The target is a type II toxin-antitoxin system MqsR family toxin from Xanthomonadaceae: MEHAGPLYALAEVRQIIATGKVTFSMDAEADYQELGLSKEEAIECINVLLPSEYRRSLSYEKQQPFDDYVTNPQKVPSEPRPVQLYIKFRIPSPRSVYYLYVTSFHKSNSL

The starting binder is a nanobody of 113 residues: EVQLVESGGGVVQPGGSLRLSCVASRIDFPKKTMAWYRQTPGNQRDWLATITILGYTYYADSVKGRFTVSRDNAKNTVYLQMNSLRPEDTALYYCRDLFGGYWGQGTLVTVSS

Folding the sequences together gives this model.
Amino acid sequence: MEHAGPLYALAEVRQIIATGKVTFSMDAEADYQELGLSKEEAIECINVLLPSEYRRSLSYEKQQPFDDYVTNPQKVPSEPRPVQLYIKFRIPSPRSVYYLYVTSFHKSNSL
Amino acid sequence: EVQLVESGGGVVQPGGSLRLSCVASRIDFPKKTMAWYRQTPGNQRDWLATITILGYTYYADSVKGRFTVSRDNAKNTVYLQMNSLRPEDTALYYCRDLFGGYWGQGTLVTVSS
Repeated sequence: MEHAGPLYALAEVRQIIATGKVTFSMDAEADYQELGLSKEEAIECINVLLPSEYRRSLSYEKQQPFDDYVTNPQKVPSEPRPVQLYIKFRIPSPRSVYYLYVTSFHKSNSL
Repeated sequence: EVQLVESGGGVVQPGGSLRLSCVASRIDFPKKTMAWYRQTPGNQRDWLATITILGYTYYADSVKGRFTVSRDNAKNTVYLQMNSLRPEDTALYYCRDLFGGYWGQGTLVTVSS
């Protein structure tokens, strides 16, 4: 189901990151590691997201919705040329928990 | 072993300024997000400021406009410039390798009225 978004303001996302409250799912961690990025390098890719890179806000079944982004091309160690990244995250509800949950972090499927 | 060593704490009058330093060793400092925290007795450590690997800075509302975080990667050092100090800023101040989870030992700041 698609929602009008973005649901999570990038300023709020950056503030949560600044306090150290970022969690990657097992799949997202494997994603950035396959790109040759450290955790901190992956986080910095999120820190520098632009509003123009926002794509959609989606929910699957009964899950809280996420925002997804396709970045401008980024240099990553696994690739000889810059590539666009697909990054997907949510701020879990209730927001009193105040962490960013990143669920995807891979090359954009423009394959 | 990783070491983070804070310095520059001391006693200062209200309205005064101090500059804290944190020298890091045995980490790849230019690739680390660094943060400052403070702690009063009986309380948890409070986040104050963060500086990213690209030099972007973020502040808690309680210190925004008074404190400035900066870094000198050539010296493996992160700084906290504290201006317009208040008695409630009295605390033990820590630097942190935010995502590595390492802490310094702290430097004491006392703002006496």

The site is largely helical. One stretch of the target runs from R14 through I17, A18 and T19 into a loop at G20 and a strand at V22. Another presents acidic E40, E41 and E44 alongside I43, N47 and V48. Numbering is sequential along each chain, not an antibody scheme. Every structure and binding effect here is computed, and none is measured.

What happens if the first round changes T to M at position 50 and L to Q at position 54, both in CDR2? The binder's T50 rests on the target's A18 and hydrogen-bonds to its backbone, while L54 lies against E44.

Prediction: The variant ranks far worse than the start and has no reliable binding pose. Methionine lacks threonine's hydroxyl and glutamine makes a greasy position polar, so either could be responsible.

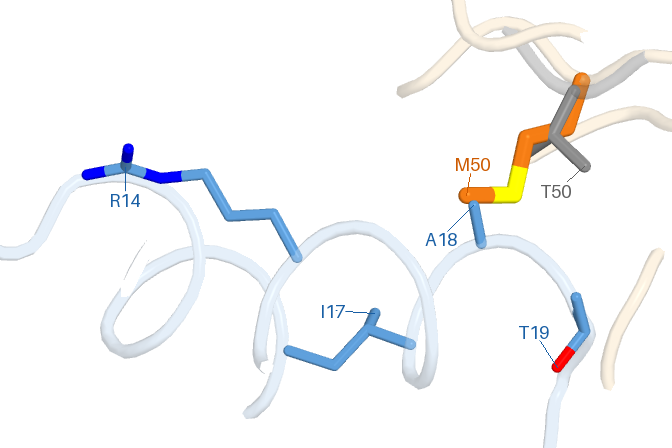
T to M at position 50, overlaid on the earlier pose near I17, A18 and T19, with the old side chain gray, the new one orange and target residues blue. Dashes in these pictures mark polar contacts in a single prediction; only those that persist from model to model count as bonds in the text.

What about T to P at position 33 in CDR1, with F to Y at position 99 in CDR3? T33 only grazes the target's E40, while F99 sits against I17, G20, V22, E40 and I43.

Prediction: This pair ranks better and becomes the current lead. P33 packs against E40, and Y99 keeps most of the ring's contacts while hydrogen-bonding to the backbone of I17. Elsewhere, the binder's L54 backbone bonds to E44 and its Y58 to N47. Closer packing and the added hydroxyl may both help, but their shares are unknown.

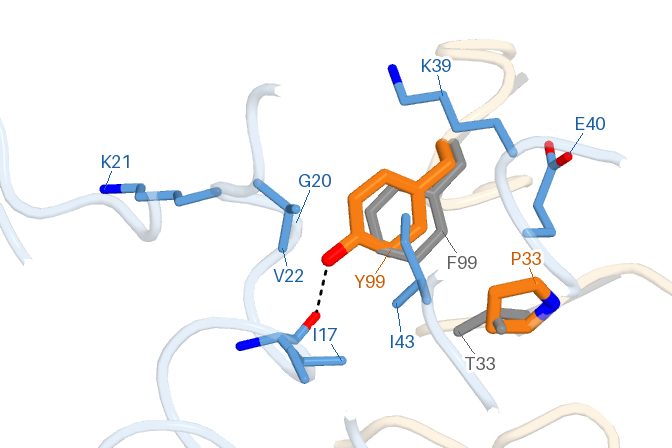
T to P at position 33 and F to Y at position 99, with target I17, V22, E40 and I43.

What does K to N at position 32 do? This CDR1 lysine forms a salt bridge with the target's E40.

Prediction: Binding is predicted to be far worse, and no dependable pose emerges. Short, neutral asparagine cannot form a salt bridge, which suggests that this charge pair helps anchor the nanobody.

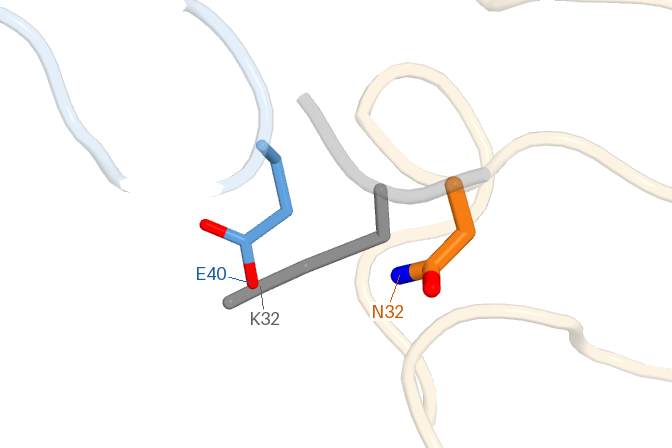
K to N at position 32, with target E40.

How does the lead respond to Y to D at position 56 and L to F at position 98? Y56 in CDR2 brushes the target's E44, N47 and V48, and L98 in CDR3 rests on T19 and G20.

Prediction: It ranks far worse, with its placement uncertain. Aspartate may be repelled by E44, or phenylalanine may crowd the loop at G20.

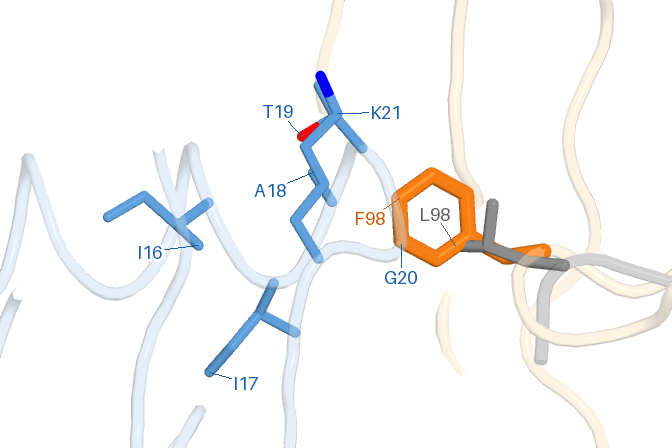
L to F at position 98, overlaid on the earlier pose near target T19 and G20.

What follows from L to N at position 54? The leucine's side chain lies against the target's E44, and its backbone hydrogen-bonds to the same residue.

Prediction: The design ranks worse. N54 still touches E44 and forms a hydrogen bond to it, but the binder's T52 loses its own bond to E44. The new polar group seems to displace an existing interaction for no net gain.

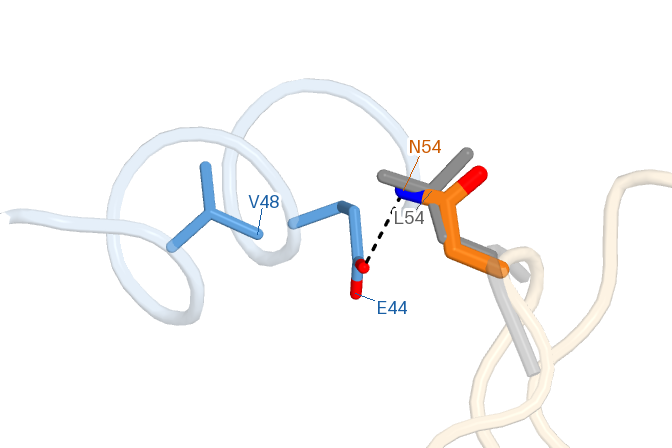
L to N at position 54, with target E44 and V48.

Suppose we change T to K at position 52 and Y to S at position 99? T52 in CDR2 hydrogen-bonds to the target's E44. Y99 bonds to the I17 backbone and covers G20, V22, E40 and I43.

Prediction: The result ranks far worse, without a convincing pose. Serine probably leaves the ring's space empty, and lysine may be too long despite its complementary charge.

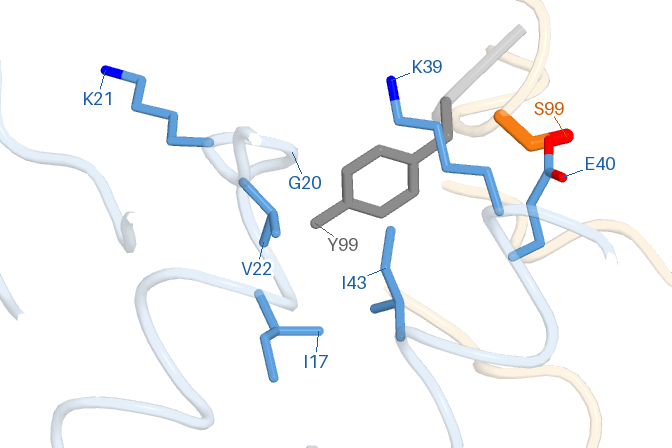
Y to S at position 99, overlaid on the earlier pose near target I17, V22 and I43.

Where do Y to R at position 59 and G to W at position 100 take us? In the current lead, Y59 in CDR2 hardly meets the target's Q15, and G100 in CDR3 hardly meets E40.

Prediction: The pair is predicted to bind far worse and cannot be placed reliably. Such faint contacts do not explain this, though replacing glycine might distort CDR3.

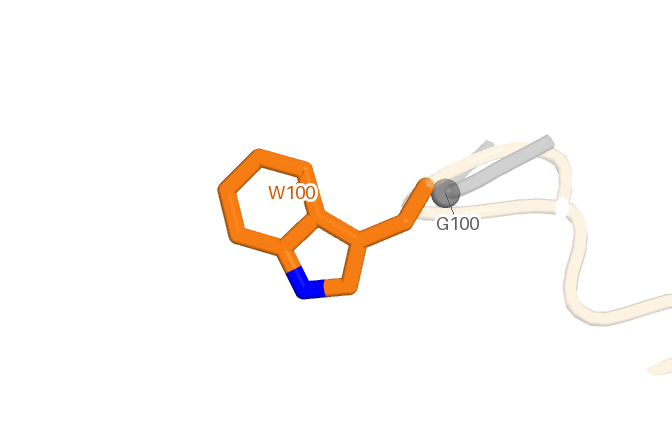
G to W at position 100, overlaid on the earlier pose, with no target residue close enough to draw.

What is the effect of I to S at position 53? This CDR2 isoleucine packs against the target's E40 and E44.

Prediction: This edit ranks far worse. S53 makes no lasting contact, and the bonds to E44 from T52 and the L54 backbone disappear. Glutamate has a hydrocarbon stem beneath its charge, and isoleucine resting there probably steadies the neighbouring hydrogen bonds.

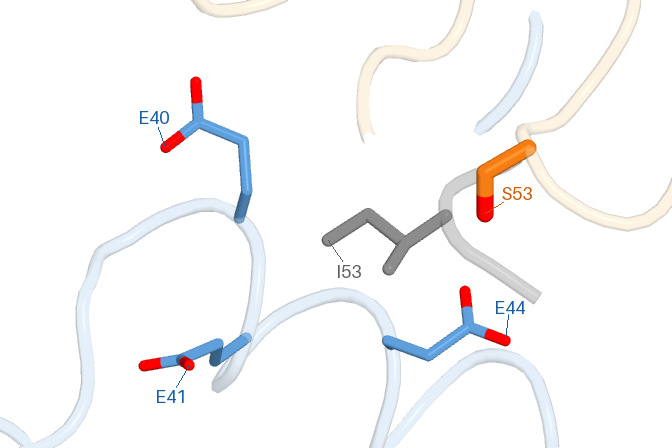
I to S at position 53, with target E40, E41 and E44.

How about Y to R at position 56 with Y to F at position 99? Y56 skims the target's E44, N47 and V48, while Y99 bonds to the I17 backbone and packs around V22 and I43.

Prediction: Together they rank far worse and yield no trustworthy pose. Phenylalanine gives up the hydroxyl, but the starting design had it too. Suspicion therefore leans toward R56, though this round does not isolate it.

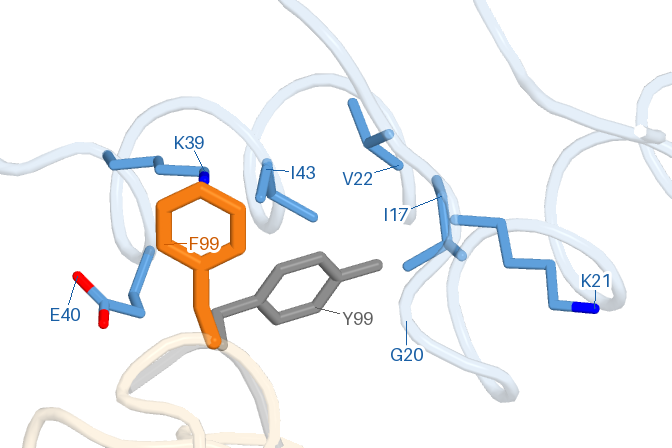
Y to F at position 99, overlaid on the earlier pose near target I17, V22 and I43.

What comes of I to H at position 53 and L to F at position 54? I53 leans on the target's E40 and E44, and L54 meets E44 through both side chain and backbone.

Prediction: Modelled binding is far worse, with the pose unresolved. Flat, rigid rings may fit this helix less well than branched aliphatic side chains.

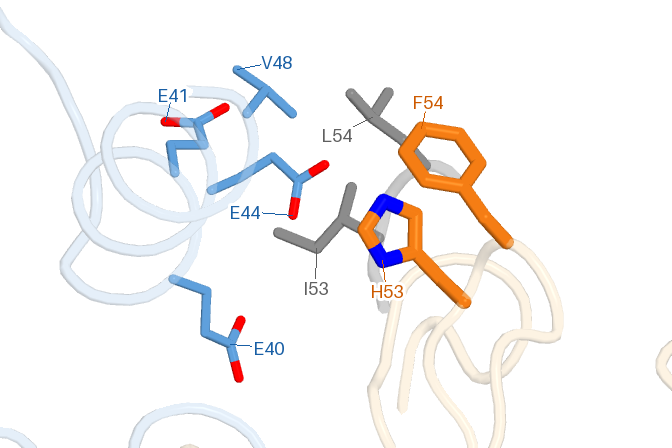
I to H at position 53 and L to F at position 54, with target E40, E41, E44 and V48.

And T to I at position 50 with I to V at position 53? T50 touches the target's A18 and bonds to its backbone, and I53 lies on E40 and E44.

Prediction: The variant ranks far worse and finds no settled pose. Both edits keep a branched shape, but one removes a hydroxyl and the other shortens a packing side chain. Either loss could matter.

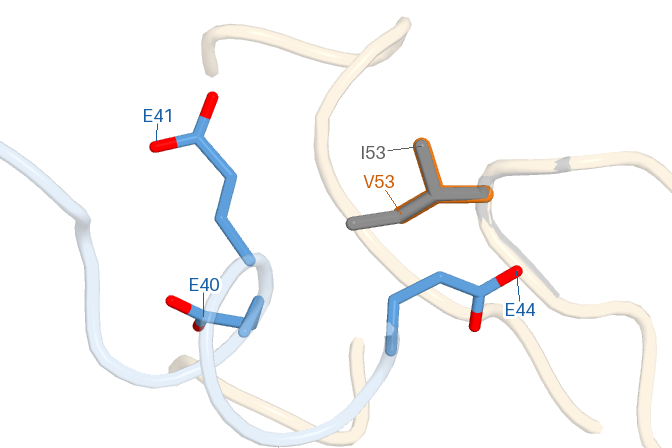
I to V at position 53, overlaid on the earlier pose near target E40, E41 and E44.

What does T to V at position 50 do alone? The threonine both packs against the target's A18 and hydrogen-bonds to its backbone.

Prediction: It too ranks far worse, with no credible pose. Valine has nearly threonine's shape, with a methyl in place of the hydroxyl, so the lost hydrogen bond is the likely cause. Methionine and isoleucine lack that hydroxyl as well.

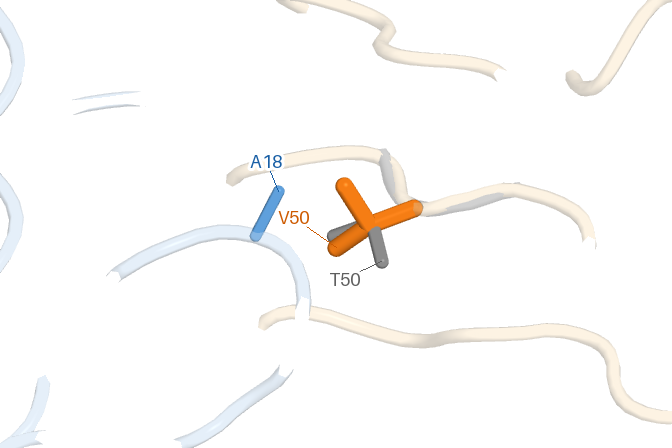
T to V at position 50, overlaid on the earlier pose near target A18.

How does L to E at position 54 fare? Leucine packs on the target's E44 while its backbone bonds to it.

Prediction: The design is predicted to bind far worse, and its position on the target is uncertain. Repulsion from E44 would explain why glutamate costs more than neutral asparagine does.

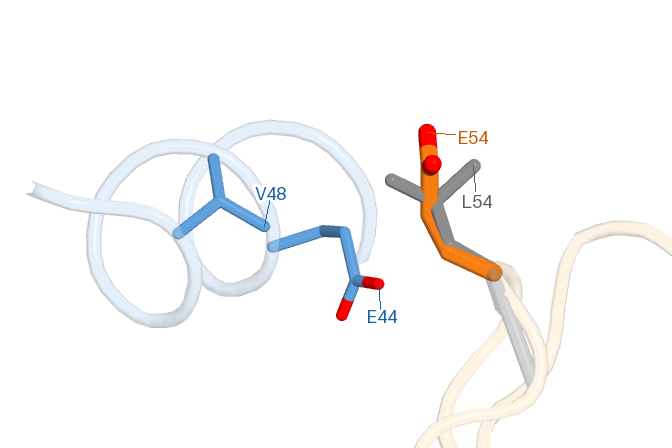
L to E at position 54, overlaid on the earlier pose near target E44 and V48.

What if we change P to Y at position 33? The proline rests against the target's E40.

Prediction: This variant ranks better and takes over as the current lead, with Y99 retained. Y33 packs against I17, E40, I43 and E44 and hydrogen-bonds to E44. Its ring probably covers nonpolar surface beyond proline's reach while its hydroxyl finds an acidic partner.

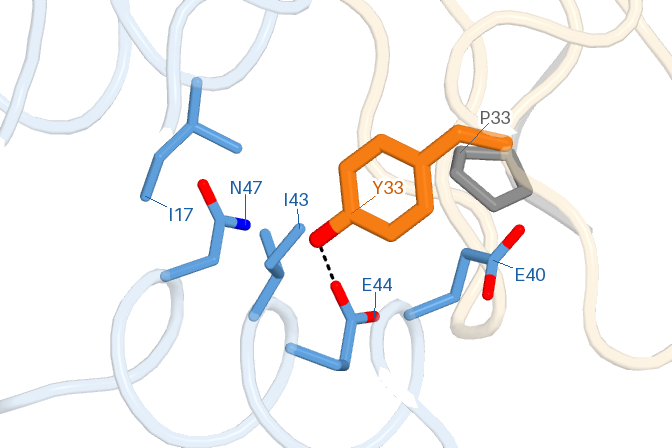
P to Y at position 33, with target I17, E40, I43 and E44.

What does Y to K at position 99 bring? The tyrosine bonds to the target's I17 backbone and lies against G20, V22, E40 and I43.

Prediction: Lysine ranks far worse. It hydrogen-bonds to the backbone of G20 and V22 and still touches E40 and I43, but the I17 bond is gone. A slender, charged chain is apparently a poor substitute for a ring in this partly hydrophobic spot.

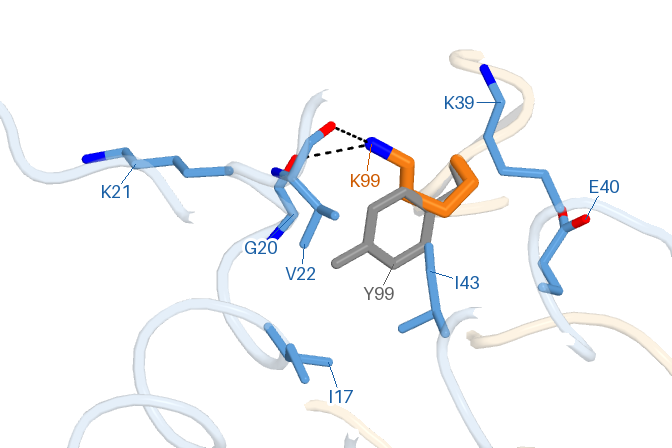
Y to K at position 99, with target I17, G20, V22, E40 and I43.

What happens with I to P at position 53 and L to N at position 54? I53 now packs against the target's E40, E41 and E44, and L54 keeps its packing and backbone bond at E44.

Prediction: The pair ranks worse. P53 only brushes E44, and N54 bonds to it without packing. The binder's T52 loses its bond to E44, and Y33 its packing on E40 and E44, suggesting a looser fit along the helix. Asparagine already ranked worse alone, so proline's share is unclear.

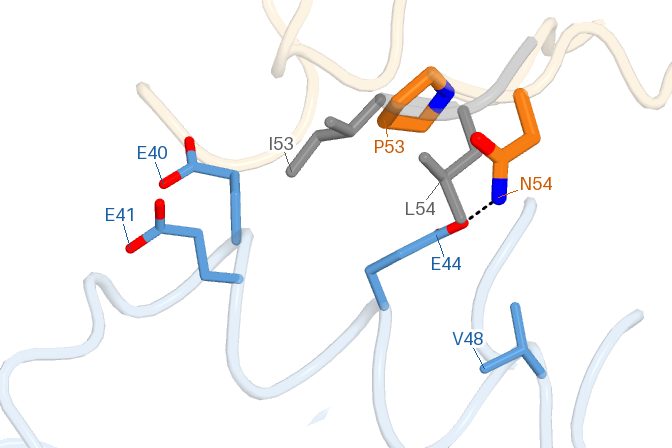
I to P at position 53 and L to N at position 54, with target E40, E41 and E44.

What of K to R at position 32 with Y to H at position 33? K32 forms the salt bridge to the target's E40. Y33 spans I17, E40, I43 and E44 and bonds to E44.

Prediction: Computed binding is far worse. R32 keeps the charge yet scarcely reaches E40. H33 bonds to the E40 backbone and packs on E40 and E44, but loses I17, I43 and the bond to E44. Either edit could account for the drop.

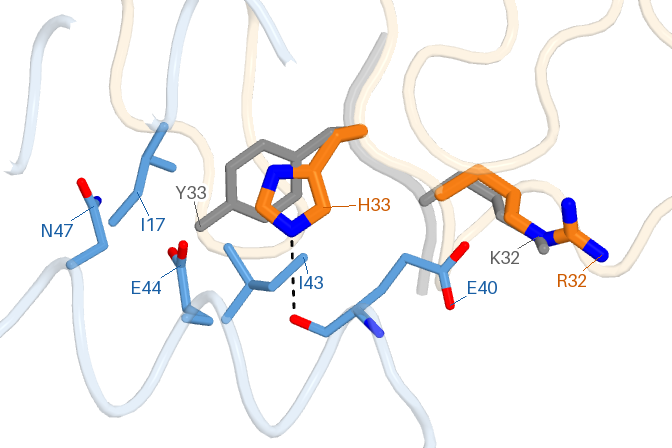
K to R at position 32 and Y to H at position 33, with target I17, E40, I43 and E44.

The best design overall carries T to Y at position 33, reached by way of proline, and F to Y at position 99. It ranks far better than the start, and its interface is predicted with confidence: EVQLVESGGGVVQPGGSLRLSCVASRIDFPKKYMAWYRQTPGNQRDWLATITILGYTYYADSVKGRFTVSRDNAKNTVYLQMNSLRPEDTALYYCRDLYGGYWGQGTLVTVSS

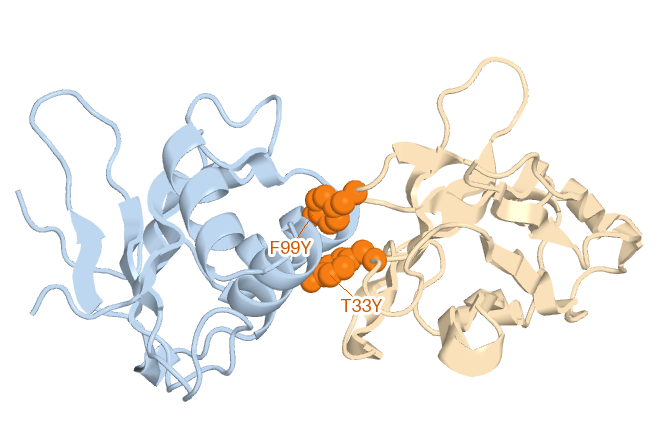
The final complex, with the target pale blue, the binder pale orange and side chains that differ from the start as orange spheres.

For this target, the predictions favor tyrosines at binder positions 33 and 99, where rings cover the patch around the target's I17, V22 and I43 and hydroxyls can reach E44 and the I17 backbone. They favor lysine at 32 for the salt bridge to E40, and the final model also pairs the binder's K31 with E41. Position 50 appears to need threonine's hydroxyl for the A18 backbone.

Along the acidic helix, the predictions favor aliphatic I53 and L54 beside the hydrogen-bonding T52. The binder's W47, Y58 and L98 complete the contact along R14 to G20, though none is tested alone. The edits to avoid are those that remove the charge at 32 or the hydroxyl at 50, put small polar side chains at 53 or 54, place an acid beside the target's E44, or trade the ring at 99 for lysine.